Mutations in a nanobody designed against a Synechococcus DUF3764 protein

Target, a DUF3764 domain-containing protein from an unclassified Synechococcus (possibly a single domain): MLTHIVTFDLAVPYSQWLEGFDAHAAKRTEFGITTVFRGKAADADDKVCVILQAEPGVLERFMEASAEAMKDAGHKPETTQVKVYTA

Starting nanobody: QVQLVETGGGLVQTGGSLRLSCKASGRTSSILARGWFRQAPGKERDFVAKILKWASDTTYADSVKGRFTISRDNASNMVYLLMNNLKPEDTAVYYCAAKTWLYAGPDDDLKGLYWGQGTQVTVSS

This is the structural model for those sequences.
């Protein structure tokens, strides 16, 4: 089980991004991804953090399967950082 | 930004071996997968091999399966391609690639995939 701390900036309003993220909750569960946290920076509406737990390789497979749907999610991909932890 | 630099190309005879190396630098924390592609003169860039950053999963093109081996060292941000039993048809410019998050704004067709400048591999008869 890996914990992924993912941060990125938005090109759209947070509420728009959030609606799209939450709309994919069933797909994440189907892949075995647990959403531990999703939110924005306390002092900025355009900075997001999500914390996801999944077995090795699962998040990558989810990203590949969801690539087309994610094109319109509104994040700035060049700003993305991922830190990975294990217990 | 992720920067990729390939090394290890060269001239080798049929049946020979080469090991390509690729170092990633910059914002490497967003990388999900590393890979190799190749482009022969007059042809499109073709997939060769891929390895996941946080899993042992590997994928190979049918034309190289059993002859090429991809591996990685996350601590040094290196990925390698060991090429054995080389054939003249393996002659190409080999490009290292890194796939990051595919999430993008309206202009996303080139984002999430980074390329090196390429290294020439020439296999002589």
């Amino acid at each position: 089980m890996l914990t992924h701390i993912v941060t990125f900036d938005l090109a759209v309003p947070y509420s728009q991004w959030l609606e799209g993220f939450d709309a994919h909750a069933a797909k994440r569960t189907e892949f075995g991804i647990t959403t531990v946290f999703r939110g924005k920076a306390a002092d900025a509406d355009d900075k997001v953090c999500v914390i996801l737990q999944a077995e090795p390789g699962v998040l990558e497979r989810f990203m590949e399967a969801s690539a087309e749907a994610m094109k319109d999610a509104g994040h700035k991909p060049e700003t993305t950082q991922v830190k990975v932890y294990t217990a | 930004q992720v920067q990729l630099v390939e090394t290890g190309g060269g001239l080798v005879q049929t049946g020979g071996s080469l090991r390509l190396s690729c170092k990633a630098s910059g914002r490497t924390s967003s990388i999900l997968a590393r890979g190799w592609f190749r482009q022969a003169p007059g042809k499109e860039r073709d997939f060769v091999a891929k390895i996941l950053k946080w899993a042992s999963d590997t994928t190979y093109a049918d034309s190289v399966k059993g002859r090429f081996t991809i591996s990685r060292d996350n601590a040094s941000n290196m990925v390698y391609l060991l090429m054995n039993n080389l054939k003249p048809e393996d002659t190409a410019v080999y490009y290292c690639a890194a796939k990051t998050w595919l999430y993008a704004g309206p202009d996303d067709d080139l984002k999430g995939l980074y390329w090196g400048q390429g290294t020439q591999v020439t296999v002589s008869s």

The target site combines helical residues (including L59, E60, R61, M63, E64, M70, P77 and E78), strand residues (including L2, V6, F8, V82 and V84) and loop residues P56, G57, H75 and T80. Numbering is sequential along each chain, without an antibody scheme. All structures and effects on binding described here are computed, and none is measured in a laboratory.

Initially, the binder's CDR1 rests S30 on target T80 and L32 on target E60. In CDR2, K50 and D57 form salt bridges with target E64 and R61, while L52, W54 and A55 meet target E60, V84 and P56, respectively. CDR3 sets W101 against target V6, L59, M63 and T80, and Y103 against target M70. Each step mutates the working design, the best so far, and is compared with it.

Step 1. D57Y+Y103L is predicted to weaken binding. Tyrosine lacks the charge that pairs D57 with target R61, and leucine replaces the ring lying against target M70. The variant cannot be placed reliably, and either loss could be responsible. The starting design stays.

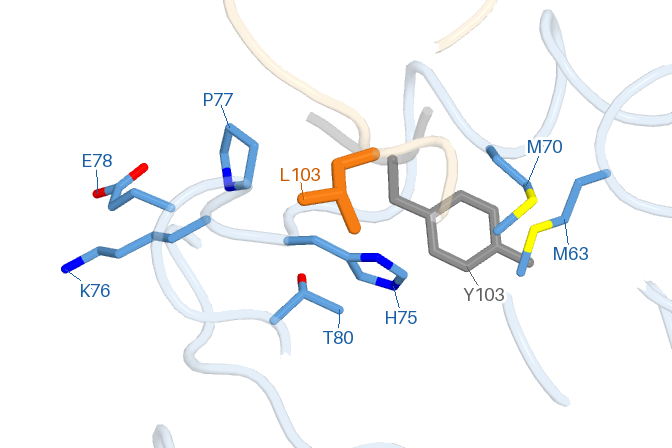
Y103L near target M70, H75 and P77, with the old side chain gray, the new one orange and target residues blue. In every panel, a dashed line is a polar contact in that particular model; a bond that most other predictions lack is treated as absent in the text.

Step 2. With S29L+L52R, predicted affinity is much lower, and the pair is discarded. S29 in CDR1 only grazes target Q81 and V82, whereas L52 lies against target E60. Arginine might seem to suit that glutamate, but it also brings positive charge near target R61. No dependable complex emerges to test this explanation.

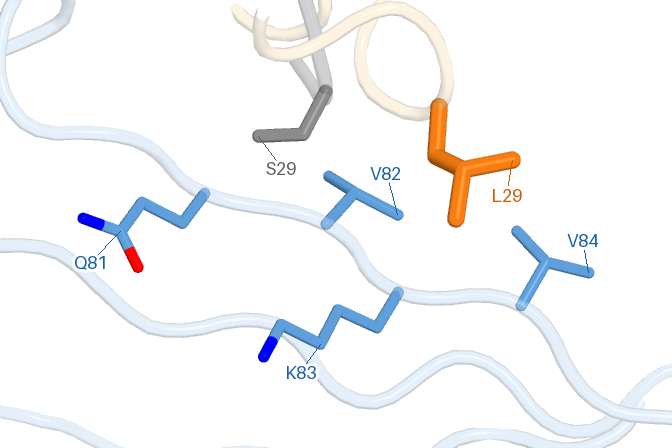
S29L beside target Q81, V82 and V84.

Step 3. D57K+D108A lowers predicted affinity and is not kept. The binding mode becomes uncertain. Since D108 in CDR3 has no persistent target contact, the likelier cause is the charge reversal at position 57, which turns attraction to target R61 into potential repulsion.

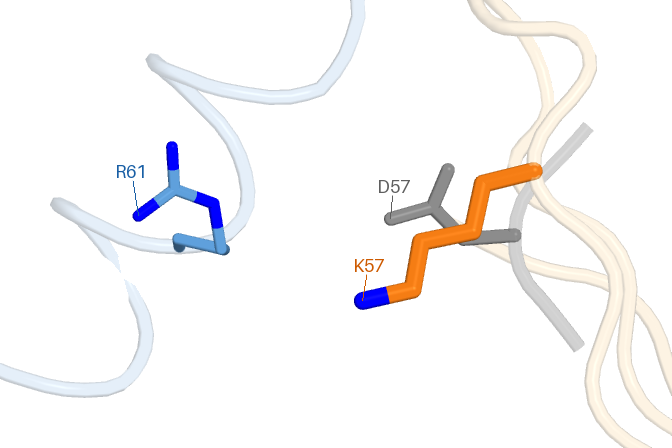
D57K with target R61.

Step 4. R27Y+A104G is predicted to weaken binding, leaving the working design unchanged. R27 in CDR1 brushes target E78, T79 and Q81, and A104 in CDR3 brushes target M70. Such light contacts do not explain why the variant has no reliable placement, although lost charge near target E78 or a more flexible CDR3 could contribute.

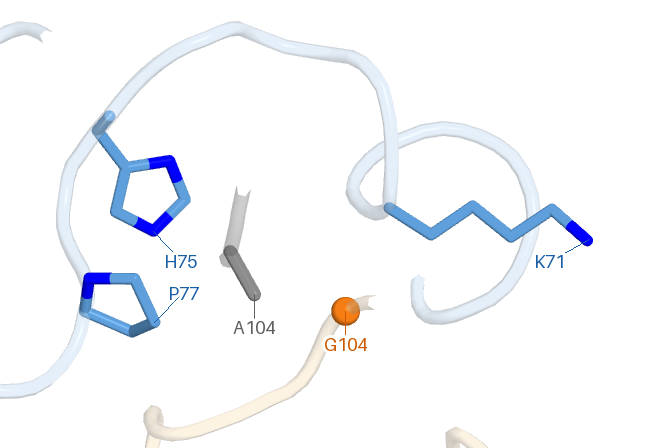
A104G near target K71, H75 and P77.

Step 5. L52K+K111R is predicted to weaken binding sharply and is dropped. The model finds no convincing arrangement. K111R is a conservative exchange at a CDR3 position without lasting target contact, so suspicion falls on L52K. As in step 2, nonpolar contact with target E60 may be worth more here than an opposite charge.

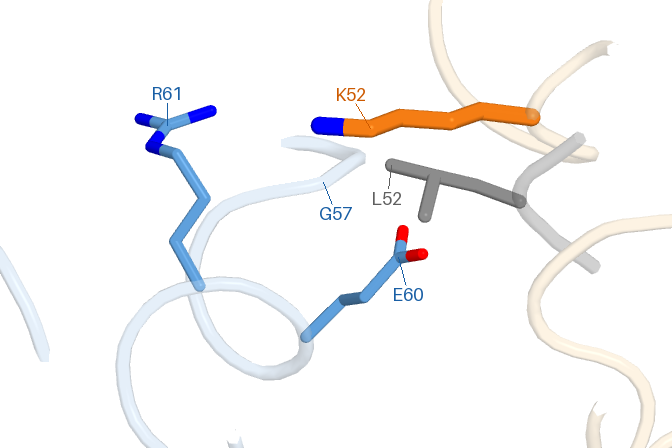
L52K among target G57, E60 and R61.

Step 6. Predicted affinity is far lower for A55S+D57F, which is also set aside. Serine puts a hydroxyl where A55 meets the nonpolar ring of target P56, and phenylalanine cannot form the salt bridge to target R61. Both are plausible costs, but the modelled complex is too uncertain to separate them.

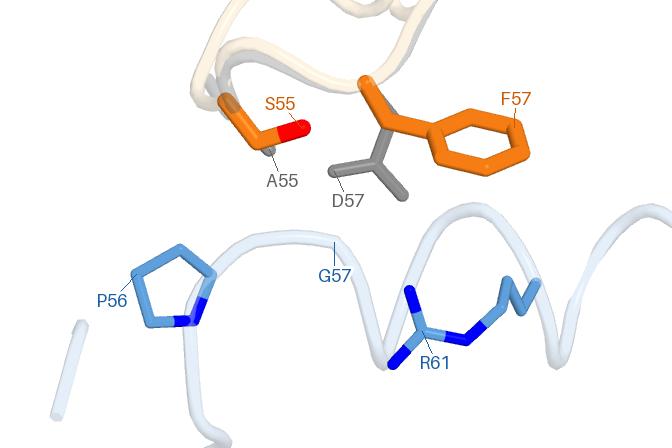
A55S+D57F laid onto the earlier design's pose, with target P56, G57 and R61.

Step 7. W54Y+A55G is predicted to strengthen binding and becomes the working design. The binder shifts, and Y54 keeps tryptophan's contact with target V84, adds target L2, P56 and E60, and forms a backbone-to-backbone hydrogen bond with target G57. G55 only skims target P56 and G57, but losing the methyl group may let the loop settle differently. Elsewhere, binder S29 gains a hydrogen bond to the backbone of target V82, and binder L102 reaches target E78. Neither mutation can be credited alone.

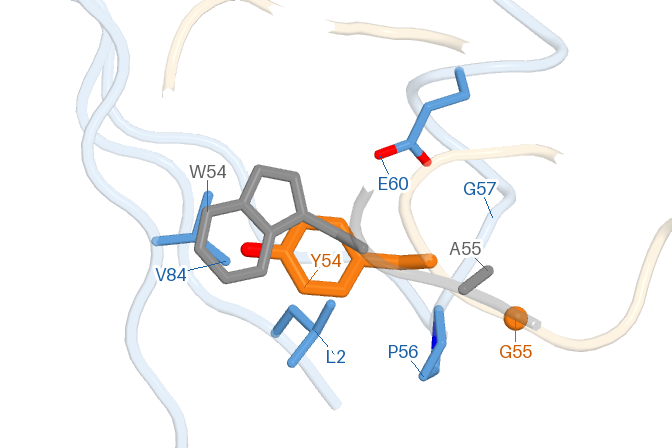
W54Y+A55G with target L2, P56, G57, E60 and V84.

Step 8. Y54H+W101N brings a large fall in predicted affinity and is rejected. W101 covers target V6, L59, M63, T80 and V82, a mostly hydrophobic patch poorly matched by a small, polar asparagine. Histidine also offers less nonpolar surface to target L2, P56 and V84. Both changes may contribute to the absence of a well-defined complex.

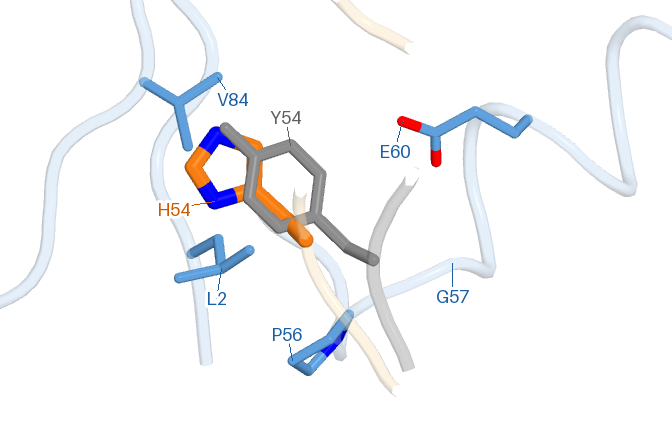
Y54H near target L2, P56, E60 and V84.

Step 9. K53N+Y54R+L102Y is predicted to weaken binding and is not carried forward. N53, like the lysine, makes only marginal contact with target E60. R54 retains target E60 and V84 but loses target L2, P56 and the hydrogen bond to G57, suggesting that an aromatic ring fits this surface better. Y102 keeps leucine's contact with target P77 but not E78.

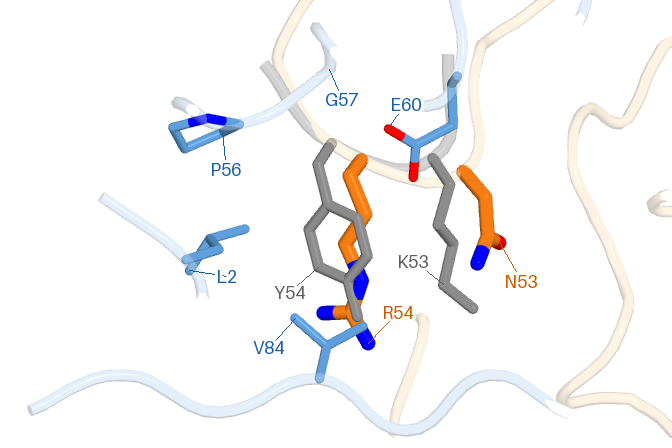
K53N+Y54R with target L2, P56, G57, E60 and V84.

Step 10. For K53R+L102Y, predicted affinity is higher, and both mutations enter the working design. R53 lies against target E60, which lysine scarcely reached, and Y102 adds target T80 to the contacts with P77 and E78. The gain comes despite loss of the hydrogen bond from binder S29 to target V82. Because L102Y also appears in step 9, that setback probably arises at position 53 or 54.

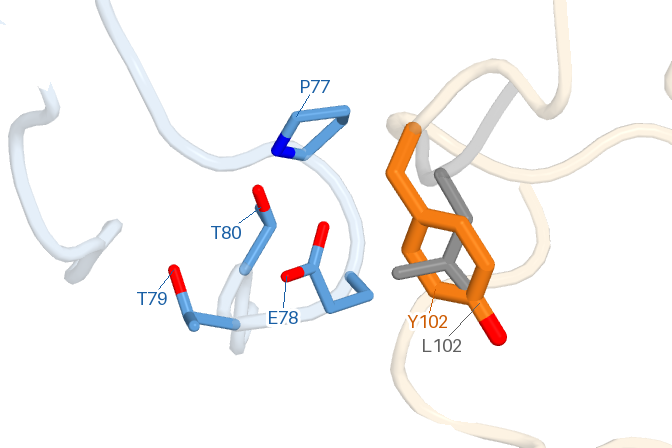
L102Y beside target P77, E78 and T80.

Step 11. S29L+K50Y+W101V is predicted to weaken binding greatly, so the step 10 design stands. S29 now has little contact with target V82, but K50 supplies the salt bridge to target E64, and W101 spans target V6, L59, M63 and V82. Tyrosine removes the charge, and valine, though hydrophobic, is probably too short to cover the patch. No trustworthy placement is obtained.

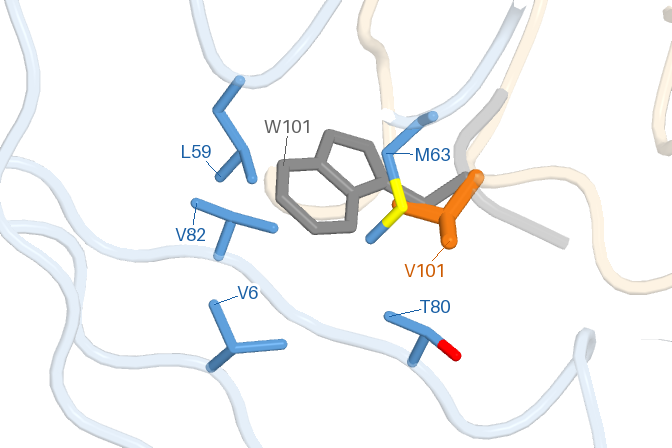
W101V with target V6, L59, M63, T80 and V82.

Step 12. L52K+D57W+D108G gives much lower predicted affinity and is discarded. D108 still has no stable target contact, while the CDR2 mutations remove both the leucine against target E60 and the salt bridge to target R61. The binding mode is unresolved, as in every earlier variant at position 52 or 57.

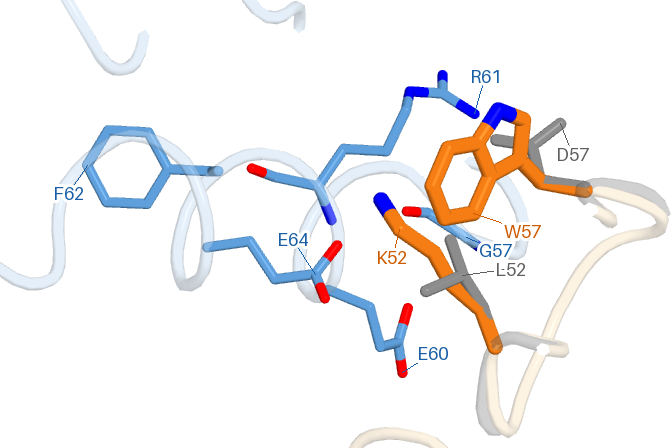
L52K+D57W laid onto the earlier design's pose, with target E60, R61 and E64.

Step 13. Y54W+Y102F+G105P is predicted to strengthen binding and is adopted. The restored W54 meets the same target residues as tyrosine: L2, P56, E60 and V84. F102 gives up target E78, keeps P77 and T80, and gains F8, M63, M70 and H75, so removing the hydroxyl may let the ring enter a more hydrophobic pocket. P105 makes no sustained target contact but could stiffen CDR3. Binder S29 regains its hydrogen bond to target V82, and binder S30 and L52 pick up target T80 and G57. The three mutations' shares remain unknown.

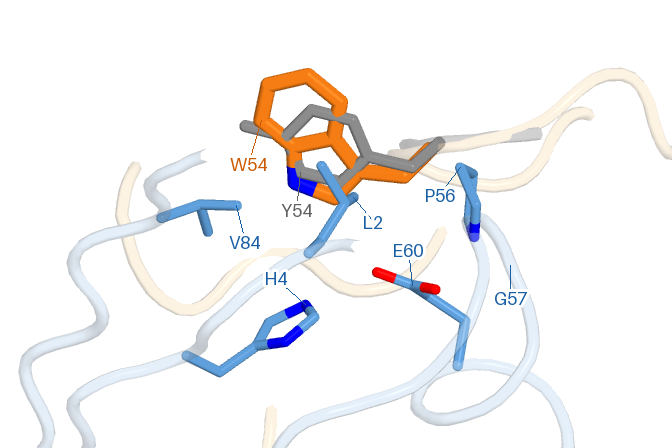
Y54W against target L2, P56, E60 and V84.

Step 14. Predicted affinity drops steeply with R53Y+F102L, and the step 13 design is retained. Tyrosine removes the positive charge beside target E60, and leucine may underfill the pocket lined by target F8, M63 and M70. However, the variant has no credible placement, and earlier working designs tolerate L102, so R53Y may matter as much.

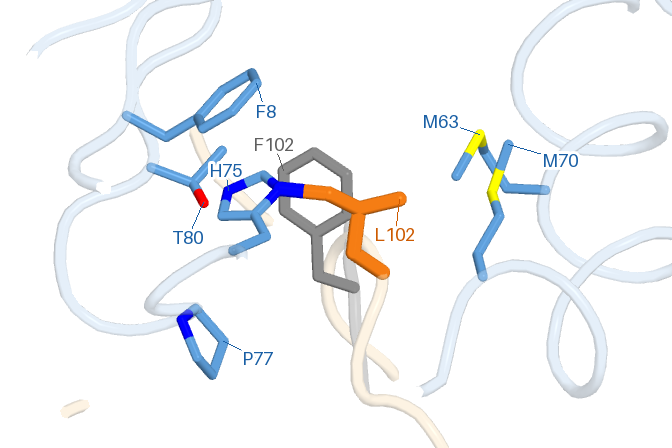
F102L among target F8, M63, M70, H75 and P77.

Step 15. R53K+K99R+F102H is predicted to weaken binding markedly and is not adopted. K53 still meets target E60, but R99 in CDR3 loosens lysine's contact with target E64. H102 keeps only target P77 from phenylalanine's broad footprint, suggesting that the pocket disfavors a polar ring. New contacts from binder Y103 to target M70 and H75 do not compensate.

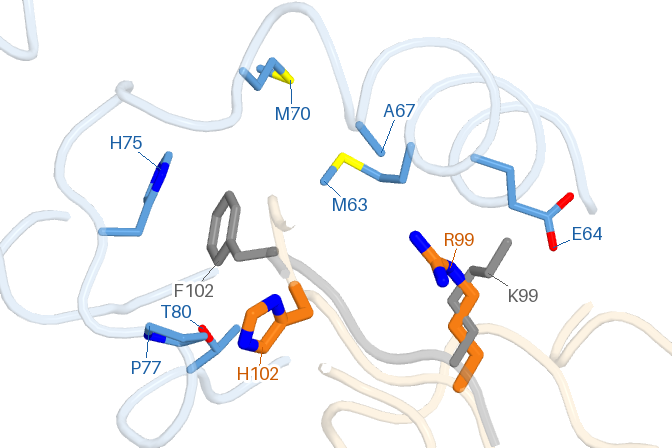
K99R+F102H with target M63, E64, M70, H75 and P77.

Step 16. With R27I+L32E, predicted affinity is far lower, and the working design stays. R27 by now lies along target E78 and hydrogen-bonds to its backbone, an interaction that isoleucine's side chain cannot supply. L32 rests on target E60 and M63, where a glutamate would probably be repelled and poorly solvated. The model cannot settle on a complex.

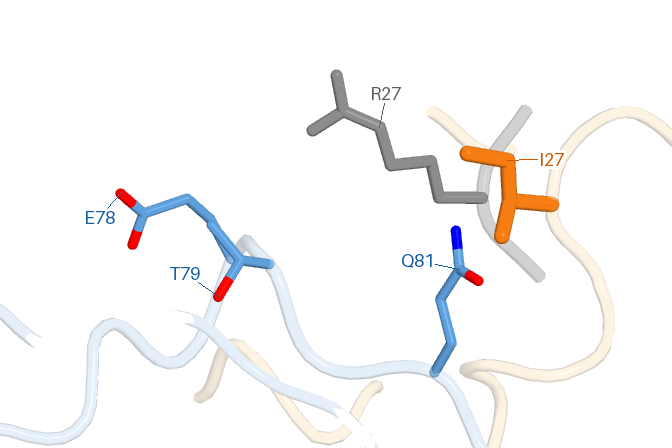
R27I near target E78, T79 and Q81.

The best design overall comes from step 13 and carries K53R+A55G+L102F+G105P relative to the start. Its interface is modelled with confidence, and its predicted affinity is much higher than that of the starting nanobody.

Final sequence: QVQLVETGGGLVQTGGSLRLSCKASGRTSSILARGWFRQAPGKERDFVAKILRWGSDTTYADSVKGRFTISRDNASNMVYLLMNNLKPEDTAVYYCAAKTWFYAPPDDDLKGLYWGQGTQVTVSS

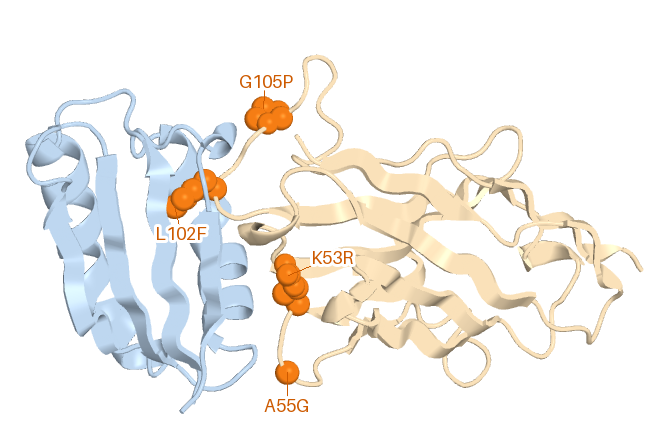
The final complex, with the target pale blue, the binder pale orange and side chains that differ from the start as orange spheres.

The predictions favor a binder with three aromatic anchors: W101 on target V6, L59, M63 and V82; F102 against target F8, M63, M70 and P77; and tryptophan or tyrosine at position 54, next to G55, on target L2, P56 and V84. Along the target's helix, they favor K50 and D57 paired with target E64 and R61, K99 against target E64, and L32, L52 and R53 around target E60. At the edge, binder R27 and S29 hydrogen-bond to the backbone of target E78 and V82.

Changes to avoid, on these predictions, are smaller or more polar replacements for the aromatic anchors, charged residues at positions 32 and 52, and loss of either salt bridge. Because every mutation is tested alongside others, these preferences are inferences, best supported at positions 52 and 57, where several different replacements all accompany lower predicted affinity.